Mutating a minibinder against a gammaproteobacterial alpha/beta hydrolase

The target is an alpha/beta hydrolase from Gammaproteobacteria, possibly one domain of a larger protein: MKTRPTRAIFIHGNRGANADFGCFPYIDNLIRAFGIEIIRVNFPDPIRGRMKYWMPFLESLQPNENTLIVGHSSGTSAALRYAETNKIYGSLLISAQSDDCGLEFERFSGFYESPFNWQQIKNNQNWIVQVHSSDDPYIPVTSATNLSNQLSSTLILTNQHGHFTEFDFATDSIPRLQEILTDKLKVESNECGC

The starting design is an 82-residue minibinder: MTLEDFEKQLDYFVENREILGFSSEDVAEGMVDTLDDFVEDIGIDELVRFMIRYIERRGDEELEKALEEALEEFLEERRRRQ

This is the structural model for those sequences.
Amino acid sequence: MKTRPTRAIFIHGNRGANADFGCFPYIDNLIRAFGIEIIRVNFPDPIRGRMKYWMPFLESLQPNENTLIVGHSSGTSAALRYAETNKIYGSLLISAQSDDCGLEFERFSGFYESPFNWQQIKNNQNWIVQVHSSDDPYIPVTSATNLSNQLSSTLILTNQHGHFTEFDFATDSIPRLQEILTDKLKVESNECGC
Amino acid sequence: MTLEDFEKQLDYFVENREILGFSSEDVAEGMVDTLDDFVEDIGIDELVRFMIRYIERRGDEELEKALEEALEEFLEERRRRQ
């Protein structure tokens, strides 16, 4: 019997982002409706988002096989690195980033100095959902589709959300996300064995 | 970005050291990395003076020594680049 995750940990991006950035409040609201505890806190070193500070912090929150990880941008890189060696429930990856995008600012973060072990990342969780906007100015949609193939993820494409940095909870939505999360977060009922 | 913002980032490393499993050297490295992030907005001399007063107020001799070493290395490297 598969169980529902008990916690969701949010990992924001670098460049001065925080736990309230972008579409995180919207996603929090969707996940909270399932009775899941939300850990949405600011990570240290938020300007550069260096792996040497982000991974120990993430480890200190003790994600496990009952933890959903929600990442944005470079926060998705931390989620991927964690899942290389640790079991989690699943991942929701917003504007997922698996390389430095040719930017010096990103190159020295530490996240991209070795290839990702895609097979281990997949083996260590039940599912991966990606959300990407085709108008993202930093991460081309072809990078998102290639990553989706590597991860065997469920990919939600939108076309007007950019890097998901400007997201108005009152008027914006991510089509299909609520429906997909309902499917991914529901627990199969035990059949009555009477 | 302001000195208030800078202080908040220093607090992050110092206050979370047990959670992060960081040695005094690790915390000092994080503080100097933070200083480097703010240099363009505030200026090196003001940041260094603020950081020294910050650490002196806390009375943590191991961290103060580690910070002095990390800061000296940073300033030396910065001079070589100029």
């Amino acid at each position: 019997m598969k169980t529902r995750p008990t916690r969701a940990i949010f990992i924001h991006g670098n460049r001065g982002a925080n736990a309230d950035f972008g579409c995180f409040p919207y996603i929090d609201n969707l996940i909270r409706a399932f009775g899941i505890e939300i850990i949405r806190v600011n990570f240290p070193d938020p300007i550069r988002g260096r792996m040497k500070y982000w991974m120990p912090f993430l480890e200190s929150l003790q994600p496990n096989e009952n933890t959903l990880i929600v990442g944005h941008s470079s926060g998705t890189s931390a989620a991927l690195r964690y899942a290389e060696t640790n079991k989690i429930y699943g991942s929701l990856l917003i504007s997922a980033q698996s390389d430095d995008c040719g930017l010096e600012f990103e190159r020295f973060s530490g996240f991209y100095e070795s290839p990702f072990n895609w097979q281990q990342i997949k083996n260590n969780q039940n599912w991966i959902v990606q959300v990407h906007s085709s108008d993202d100015p930093y991460i081309p949609v072809t990078s998102a589709t290639n990553l989706s193939n590597q991860l065997s993820s469920t990919l939600i494409l939108t076309n007007q959300h950019g890097h998901f940095t400007e997201f108005d909870f009152a008027t914006d939505s991510i089509p299909r996300l609520q429906e997909i999360l309902t499917d991914k977060l529901k627990v199969e009922s035990n059949e009555c064995g009477c | 970005m302001t000195l208030e913002d800078f202080e908040k980032q220093l607090d992050y490393f110092v206050e979370n050291r047990e959670i992060l499993g960081f040695s005094s050297e690790d915390v000092a490295e994080g503080m100097v990395d933070t200083l480097d992030d703010f240099v363009e907005d505030i200026g090196i001399d003001e940041l260094v003076r603020f950081m020294i007063r910050y650490i002196e107020r806390r009375g943590d001799e191991e961290l103060e020594k580690a910070l002095e070493e990390a800061l000296e290395e940073f300033l030396e490297e910065r001079r070589r680049r100029q």

The site has two parts. A target loop supplies Asn42, Phe43, Pro44, Asp45, Pro46, Ile47, Arg48 and Arg50, and the helical stretch after it supplies Lys52, Tyr53, Pro56, Phe57 and Ser60. The binder meets them mainly with its first two helices and the loop between. Nothing here was measured: every structure and every effect on binding comes from a prediction model. A script picks the mutations, and each step applies them to the running best, which begins as the starting design.

Step 1 is D33F/F38L, and predicted affinity is greatly diminished versus the running best. Binder Asp33, in helix 2, forms a salt bridge with target Lys52, hydrogen-bonds to Tyr53 and lies against Arg50, while binder Phe38 touches target Ile47. Phenylalanine can make neither polar interaction, and leucine offers Ile47 less surface. The variant cannot be placed on the target with confidence, so either loss could be responsible.

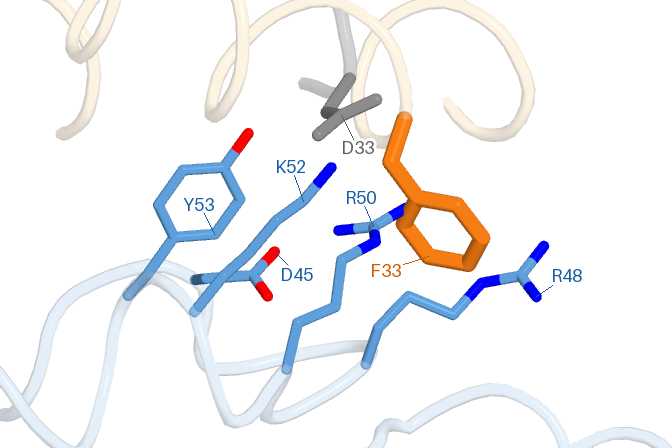
D33F laid onto the earlier pose near target Arg50, Lys52 and Tyr53, with the old side chain gray, the new one orange and target residues blue. In every panel, a dashed line is a polar contact in that particular model; the text follows the consensus of the predictions, so the two can differ.

Step 2 is L20M/G30A, whose modelled binding outperforms the running best. Binder Leu20, in helix 1, rests on target Pro56 and Phe57, and the longer, more flexible methionine reaches Tyr53 as well as Pro56. In helix 2, Gly30 only grazes Tyr53, whereas alanine sits against it and makes a backbone hydrogen bond to it. Binder Phe13 also picks up target Pro44. Both mutations plausibly tighten the fit around Tyr53, though their shares cannot be separated. Both are carried forward.

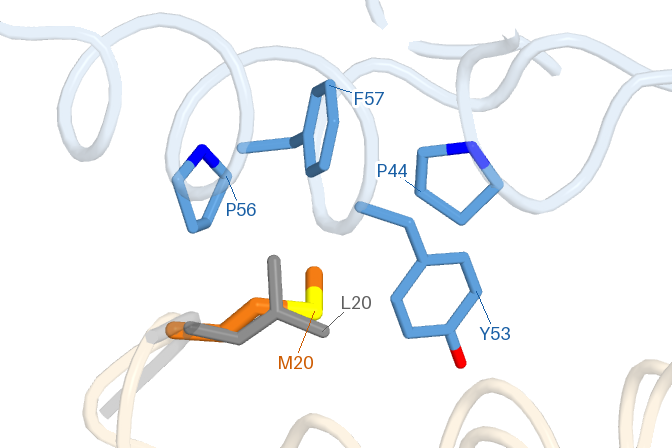
L20M beside target Pro44, Tyr53, Pro56 and Phe57.

Step 3 introduces Q9N, and computed affinity rises. This helix 1 residue touches target Pro46 both before and after, so the visible gains are elsewhere: binder Tyr12 now reaches Pro46, and binder Asn16 reaches Phe57. Shortening the side chain by a methylene may let the helix settle closer. Asn9 joins the running best.

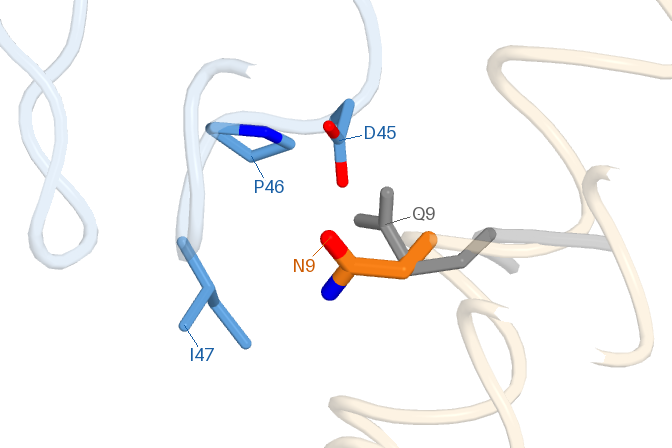
Q9N beside target Asp45, Pro46 and Ile47.

Step 4 is R17A/T34I, and the predicted interaction suffers badly. Neither binder Arg17 in helix 1 nor Thr34 in helix 2 has a persistent target contact, yet the variant has no reliable pose. Lost contacts do not explain this. The mutations might disturb the binder's own structure or crowd the interface.

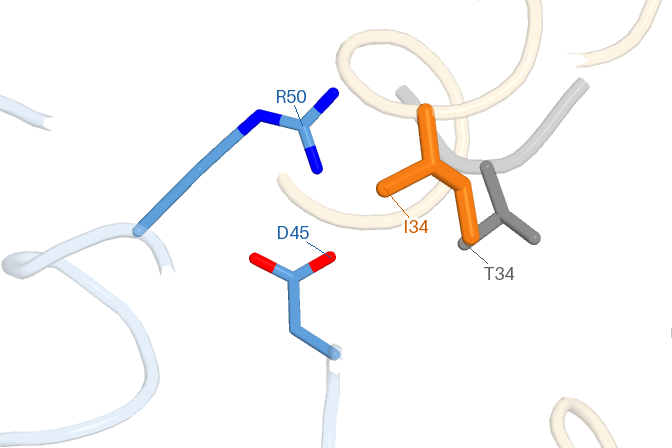
T34I laid onto the earlier pose near target Asp45 and Arg50.

Step 5 is F22W/E29Y. Judged against the running best, its modelled hold is much looser. Binder Phe22, in the connecting loop, lies on target Tyr53 and Pro56, and tryptophan keeps both partners. Tyrosine at 29 gives up the salt bridge from helix 2 to target Lys52 and only brushes Tyr53. Meanwhile binder Tyr12 trades Asn42 and Pro46 for Phe57, and Phe13 loses Asp45. The added bulk may be shifting helix 1 along the site.

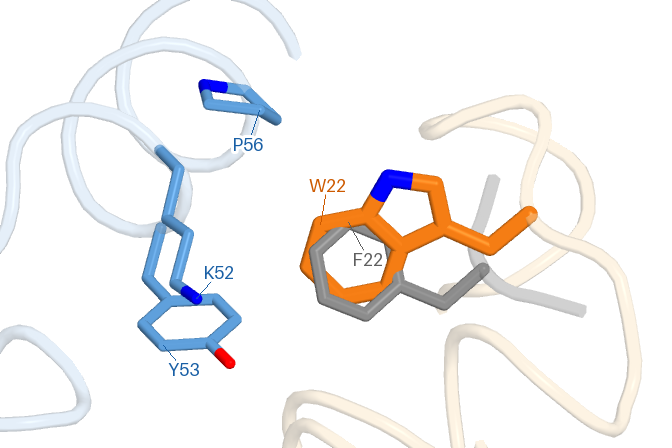
F22W beside target Lys52, Tyr53 and Pro56.

Step 6 is K8Y, which the model suggests may make the binder less potent at binding the target. Binder Lys8, in helix 1, has no lasting target contact, and tyrosine makes only glancing contact with target Asn42, which binder Tyr12 already touches. Binder Asn16 also loses Phe57. Two large rings a helical turn apart may be competing for room.

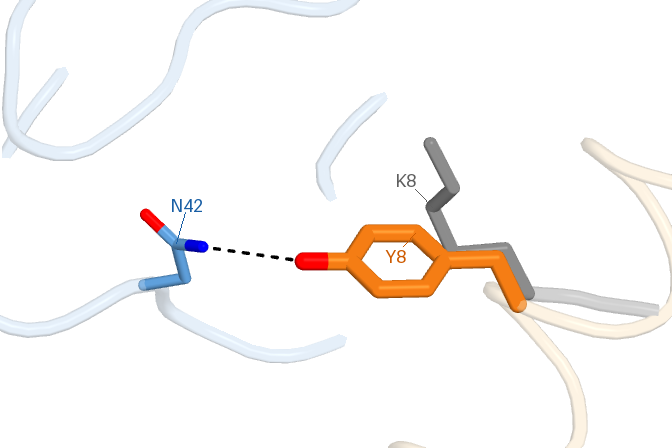
K8Y beside target Asn42.

Step 7 is F13M/I19V, and expected affinity is sharply diminished. Both positions are in helix 1. Binder Phe13 spans target Pro44, Asp45 and Tyr53, but methionine retains only Tyr53. Binder Ile19 touches Phe57 and Ser60, and the shorter valine retains only Ser60. Binder Met20 loses Pro44 and Tyr53 too. The likely cause is thinner hydrophobic packing overall, with no way to assign it to one mutation.

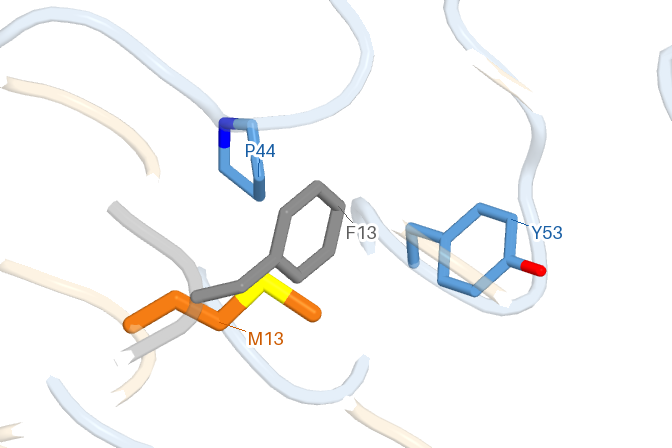
F13M near target Pro44 and Tyr53, with the old binder laid onto the new pose.

Step 8 is M20D/A30R, whose predicted binding underperforms the running best by a wide margin. In the running best, binder Met20 nestles among target Pro44, Tyr53, Pro56 and Phe57, and Ala30 is close against Tyr53. Aspartate would put a charge among those rings, and arginine would need far more room than alanine. Either could explain why the model finds no convincing pose.

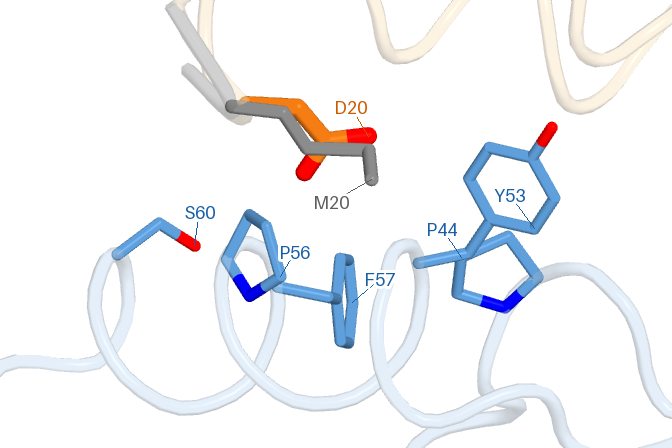
M20D laid onto the earlier pose near target Pro44, Tyr53, Pro56, Phe57 and Ser60.

Step 9 introduces K8Y/Y12L, and modelled affinity rises. Leucine at binder position 12 keeps target Pro44 and Pro46 but gives up Asn42, and Tyr8 now hydrogen-bonds to that asparagine. This variant differs from step 6 only at position 12, so leucine is what turns the result around when Tyr8 is present, probably by making room for it. Y12L is not tested with Lys8. Both mutations are carried forward.

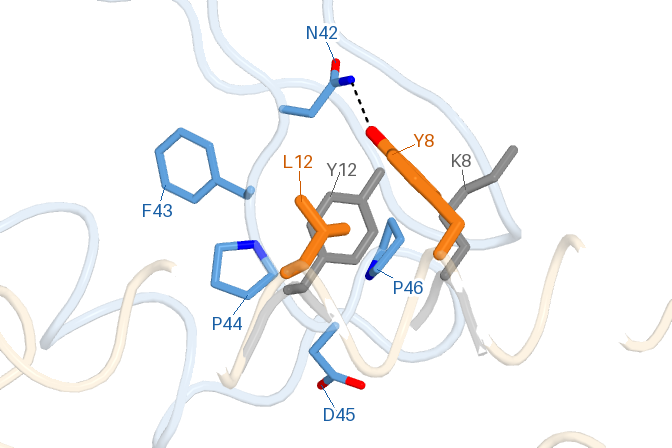
K8Y/Y12L beside target Asn42, Phe43, Pro44, Asp45 and Pro46.

Step 10 is I19L/R58E, and the predicted interaction is essentially unaffected. Binder Ile19 touches target Phe57 and Ser60, while leucine only skims Ser60. Position 58, in helix 3, makes no steady target contact with either charge. Unless the effects cancel, the exact fit at 19 seems to matter little. The running best is unchanged.

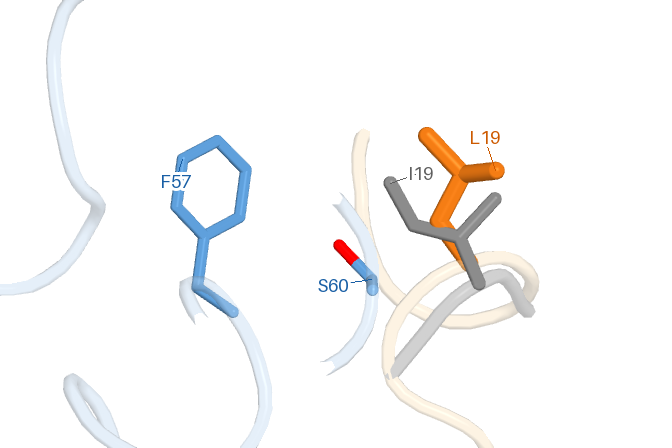
I19L beside target Phe57 and Ser60.

Step 11 is L12Y/M20L, and the computed hold is far looser than that of the running best. Both positions revert to their starting residues. Binder Tyr12 touches target Pro44 and Phe57 but not Pro46, and Leu20 keeps Pro56 and Phe57 while losing Pro44 and Tyr53. The hydrogen bond from binder Tyr8 to Asn42 disappears, as do the contacts of Phe13 with Asp45 and Asn16 with Phe57. This fits both crowding between the tyrosines and a need for methionine's reach.

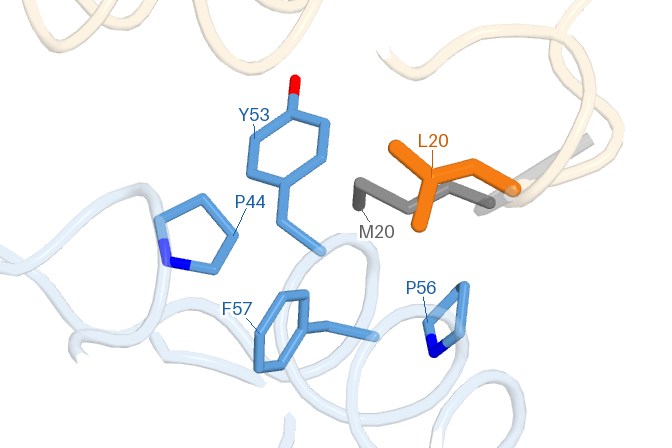
M20L beside target Pro44, Tyr53, Pro56 and Phe57.

Step 12 is L12V/M20V, which may, going by the prediction, leave the binder much less potent at binding. Binder Val12 adds target Asn42 and Phe43 to the prolines that leucine touches, but Val20 falls short of Pro44 and Tyr53. Binder Tyr8 drops its hydrogen bond to Asn42 for one to the backbone of target Ala17, and also meets target Gly16 and Pro46. Binder Asn9 loses Pro46, and Ile19 loses Ser60. Helix 1 appears to sit differently, and its new contacts do not make up for the old.

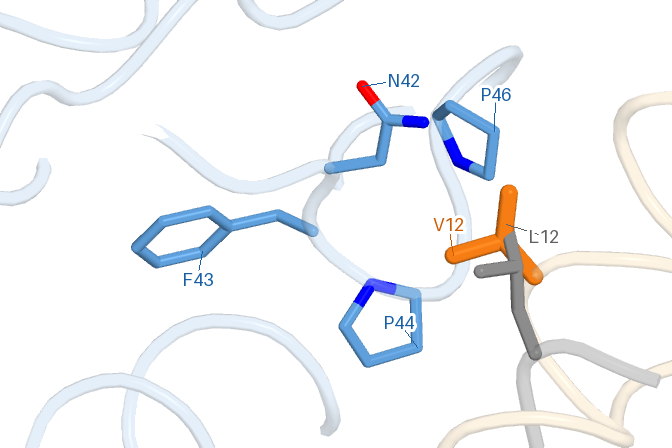
L12V beside target Asn42, Phe43, Pro44 and Pro46.

Step 13 is N9H/F13I, and predicted affinity is about retained. Histidine at binder position 9 keeps target Pro46 and adds Ile47. Isoleucine at 13 loses Asp45 and Tyr53 and hardly reaches Pro44. In helix 2, binder Asp33 gains a salt bridge with Arg50, and Asp37 gains contact with Ile47. These gains may offset the missing ring, so Phe13 is replaceable in at least this combination. Neither mutation is kept.

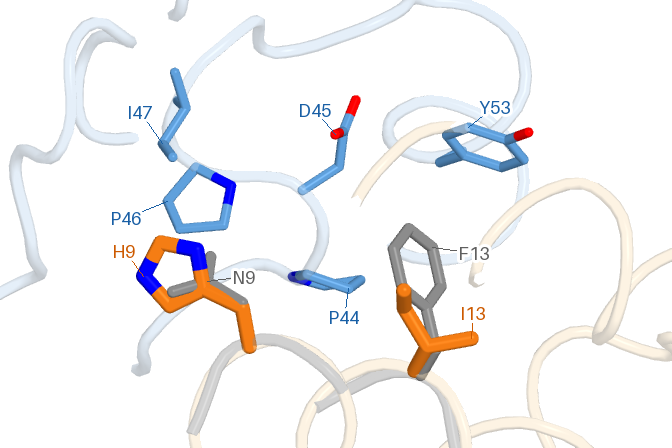
N9H/F13I beside target Pro44, Asp45, Pro46, Ile47 and Tyr53.

Step 14 is T34I alone, and its modelled binding underperforms the running best. Unlike threonine, isoleucine at this binder position presses against target Asp45, and binder Asp37 gains Ile47. However, Tyr8 loses its hydrogen bond to Asn42, Leu12 loses Pro46 and Phe13 loses Asp45. A greasy side chain is a poor partner for a carboxylate, and it may wedge helix 1 away from the target loop. It could have contributed in step 4 as well.

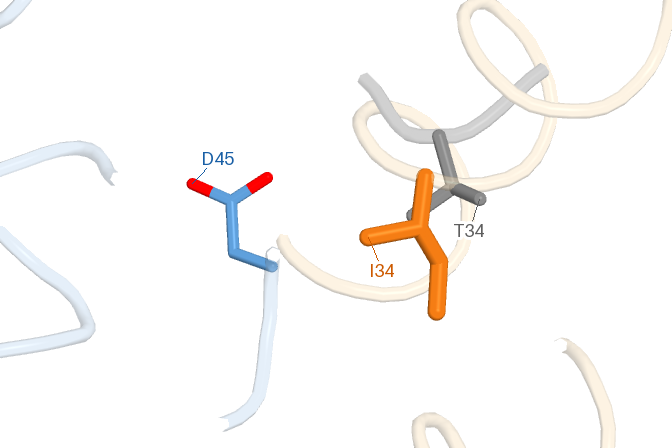
T34I beside target Asp45.

Step 15 introduces L12I, and expected affinity falls. Binder Leu12 bridges target Pro44 and Pro46, while isoleucine touches only Pro44. The two side chains are the same size, so shape is the likely issue: isoleucine branches next to the backbone, and leucine carries its fork farther out.

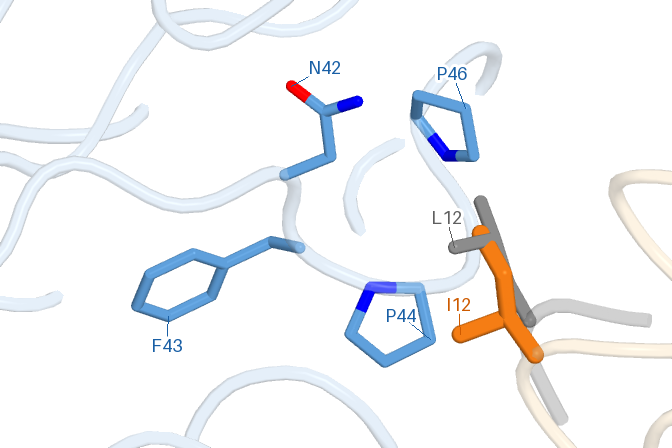
L12I beside target Asn42, Phe43, Pro44 and Pro46.

Step 16 is M1K/E29A, and the computed interaction is largely unaffected. Binder Met1, at the N-terminus, touches target Ile47, which lysine scarcely does. Alanine at 29 removes a salt bridge to Lys52 and just grazes Tyr53, and binder Ala30 loses its backbone hydrogen bond to Tyr53. These interactions seem dispensable here, which hints that the lost salt bridge alone does not explain step 5. The running best stands.

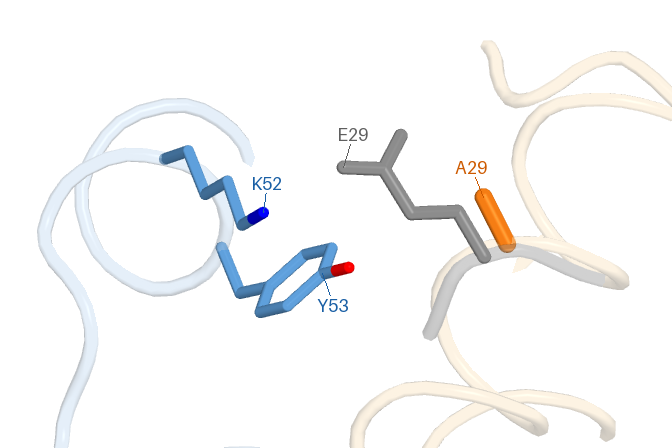
E29A beside target Lys52 and Tyr53.

Step 17 is N9M/F22I, and the predicted hold is far looser than that of the running best. Methionine at binder position 9 touches target Pro46 and Ile47, as histidine does in step 13. Isoleucine at 22 loses phenylalanine's contacts with Tyr53 and Pro56, and neighboring Met20 loses the same partners. That makes F22I the stronger suspect, although it is not tested alone.

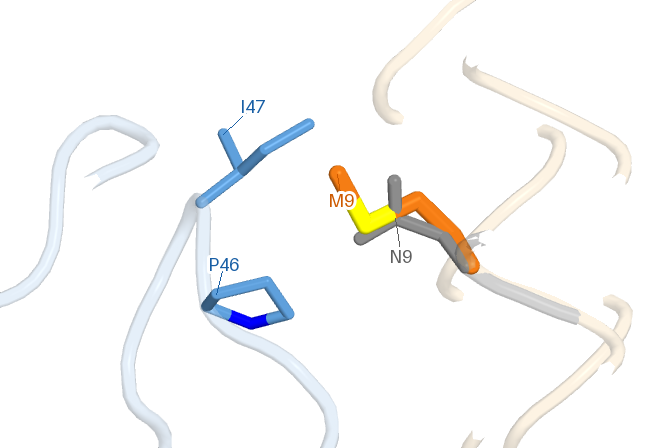
N9M beside target Pro46 and Ile47.

The overall best is the step 9 design, carrying K8Y/Q9N/Y12L/L20M/G30A. It is predicted to bind far better than the start, with a confidently modelled interface: MTLEDFEYNLDLFVENREIMGFSSEDVAEAMVDTLDDFVEDIGIDELVRFMIRYIERRGDEELEKALEEALEEFLEERRRRQ

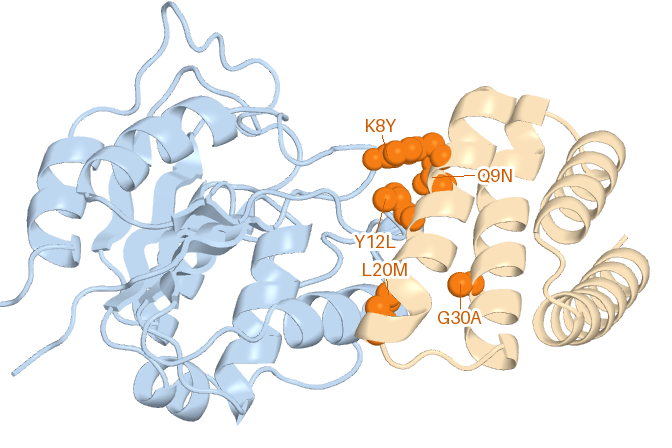
The whole final complex, with the target pale blue, the binder pale orange and side chains that differ from the start as orange spheres.

For this target, the predictions favor close hydrophobic packing around Pro44, Tyr53, Pro56 and Phe57. On the binder, that means a long, flexible methionine at 20, phenylalanine at 22 and a small alanine at 30, with Phe13 helping but replaceable in one combination. Along the target loop, they favor asparagine over glutamine at binder position 9, and leucine at 12 across Pro44 and Pro46, paired with Tyr8 hydrogen-bonding to Asn42. Binder Asp33 suits target Lys52 and Tyr53 and is worth keeping, though it is never changed alone. Binder positions 1, 19, 29 and 58 look more forgiving, at least in the pairs tried.

The clearest things to avoid are isoleucine at binder position 12 or 34, and tyrosines at 8 and 12 together. With less certainty, since these come in pairs, the predictions also disfavor shorter or charged residues at 20, either tryptophan or isoleucine at 22, and extra bulk at 29 or 30.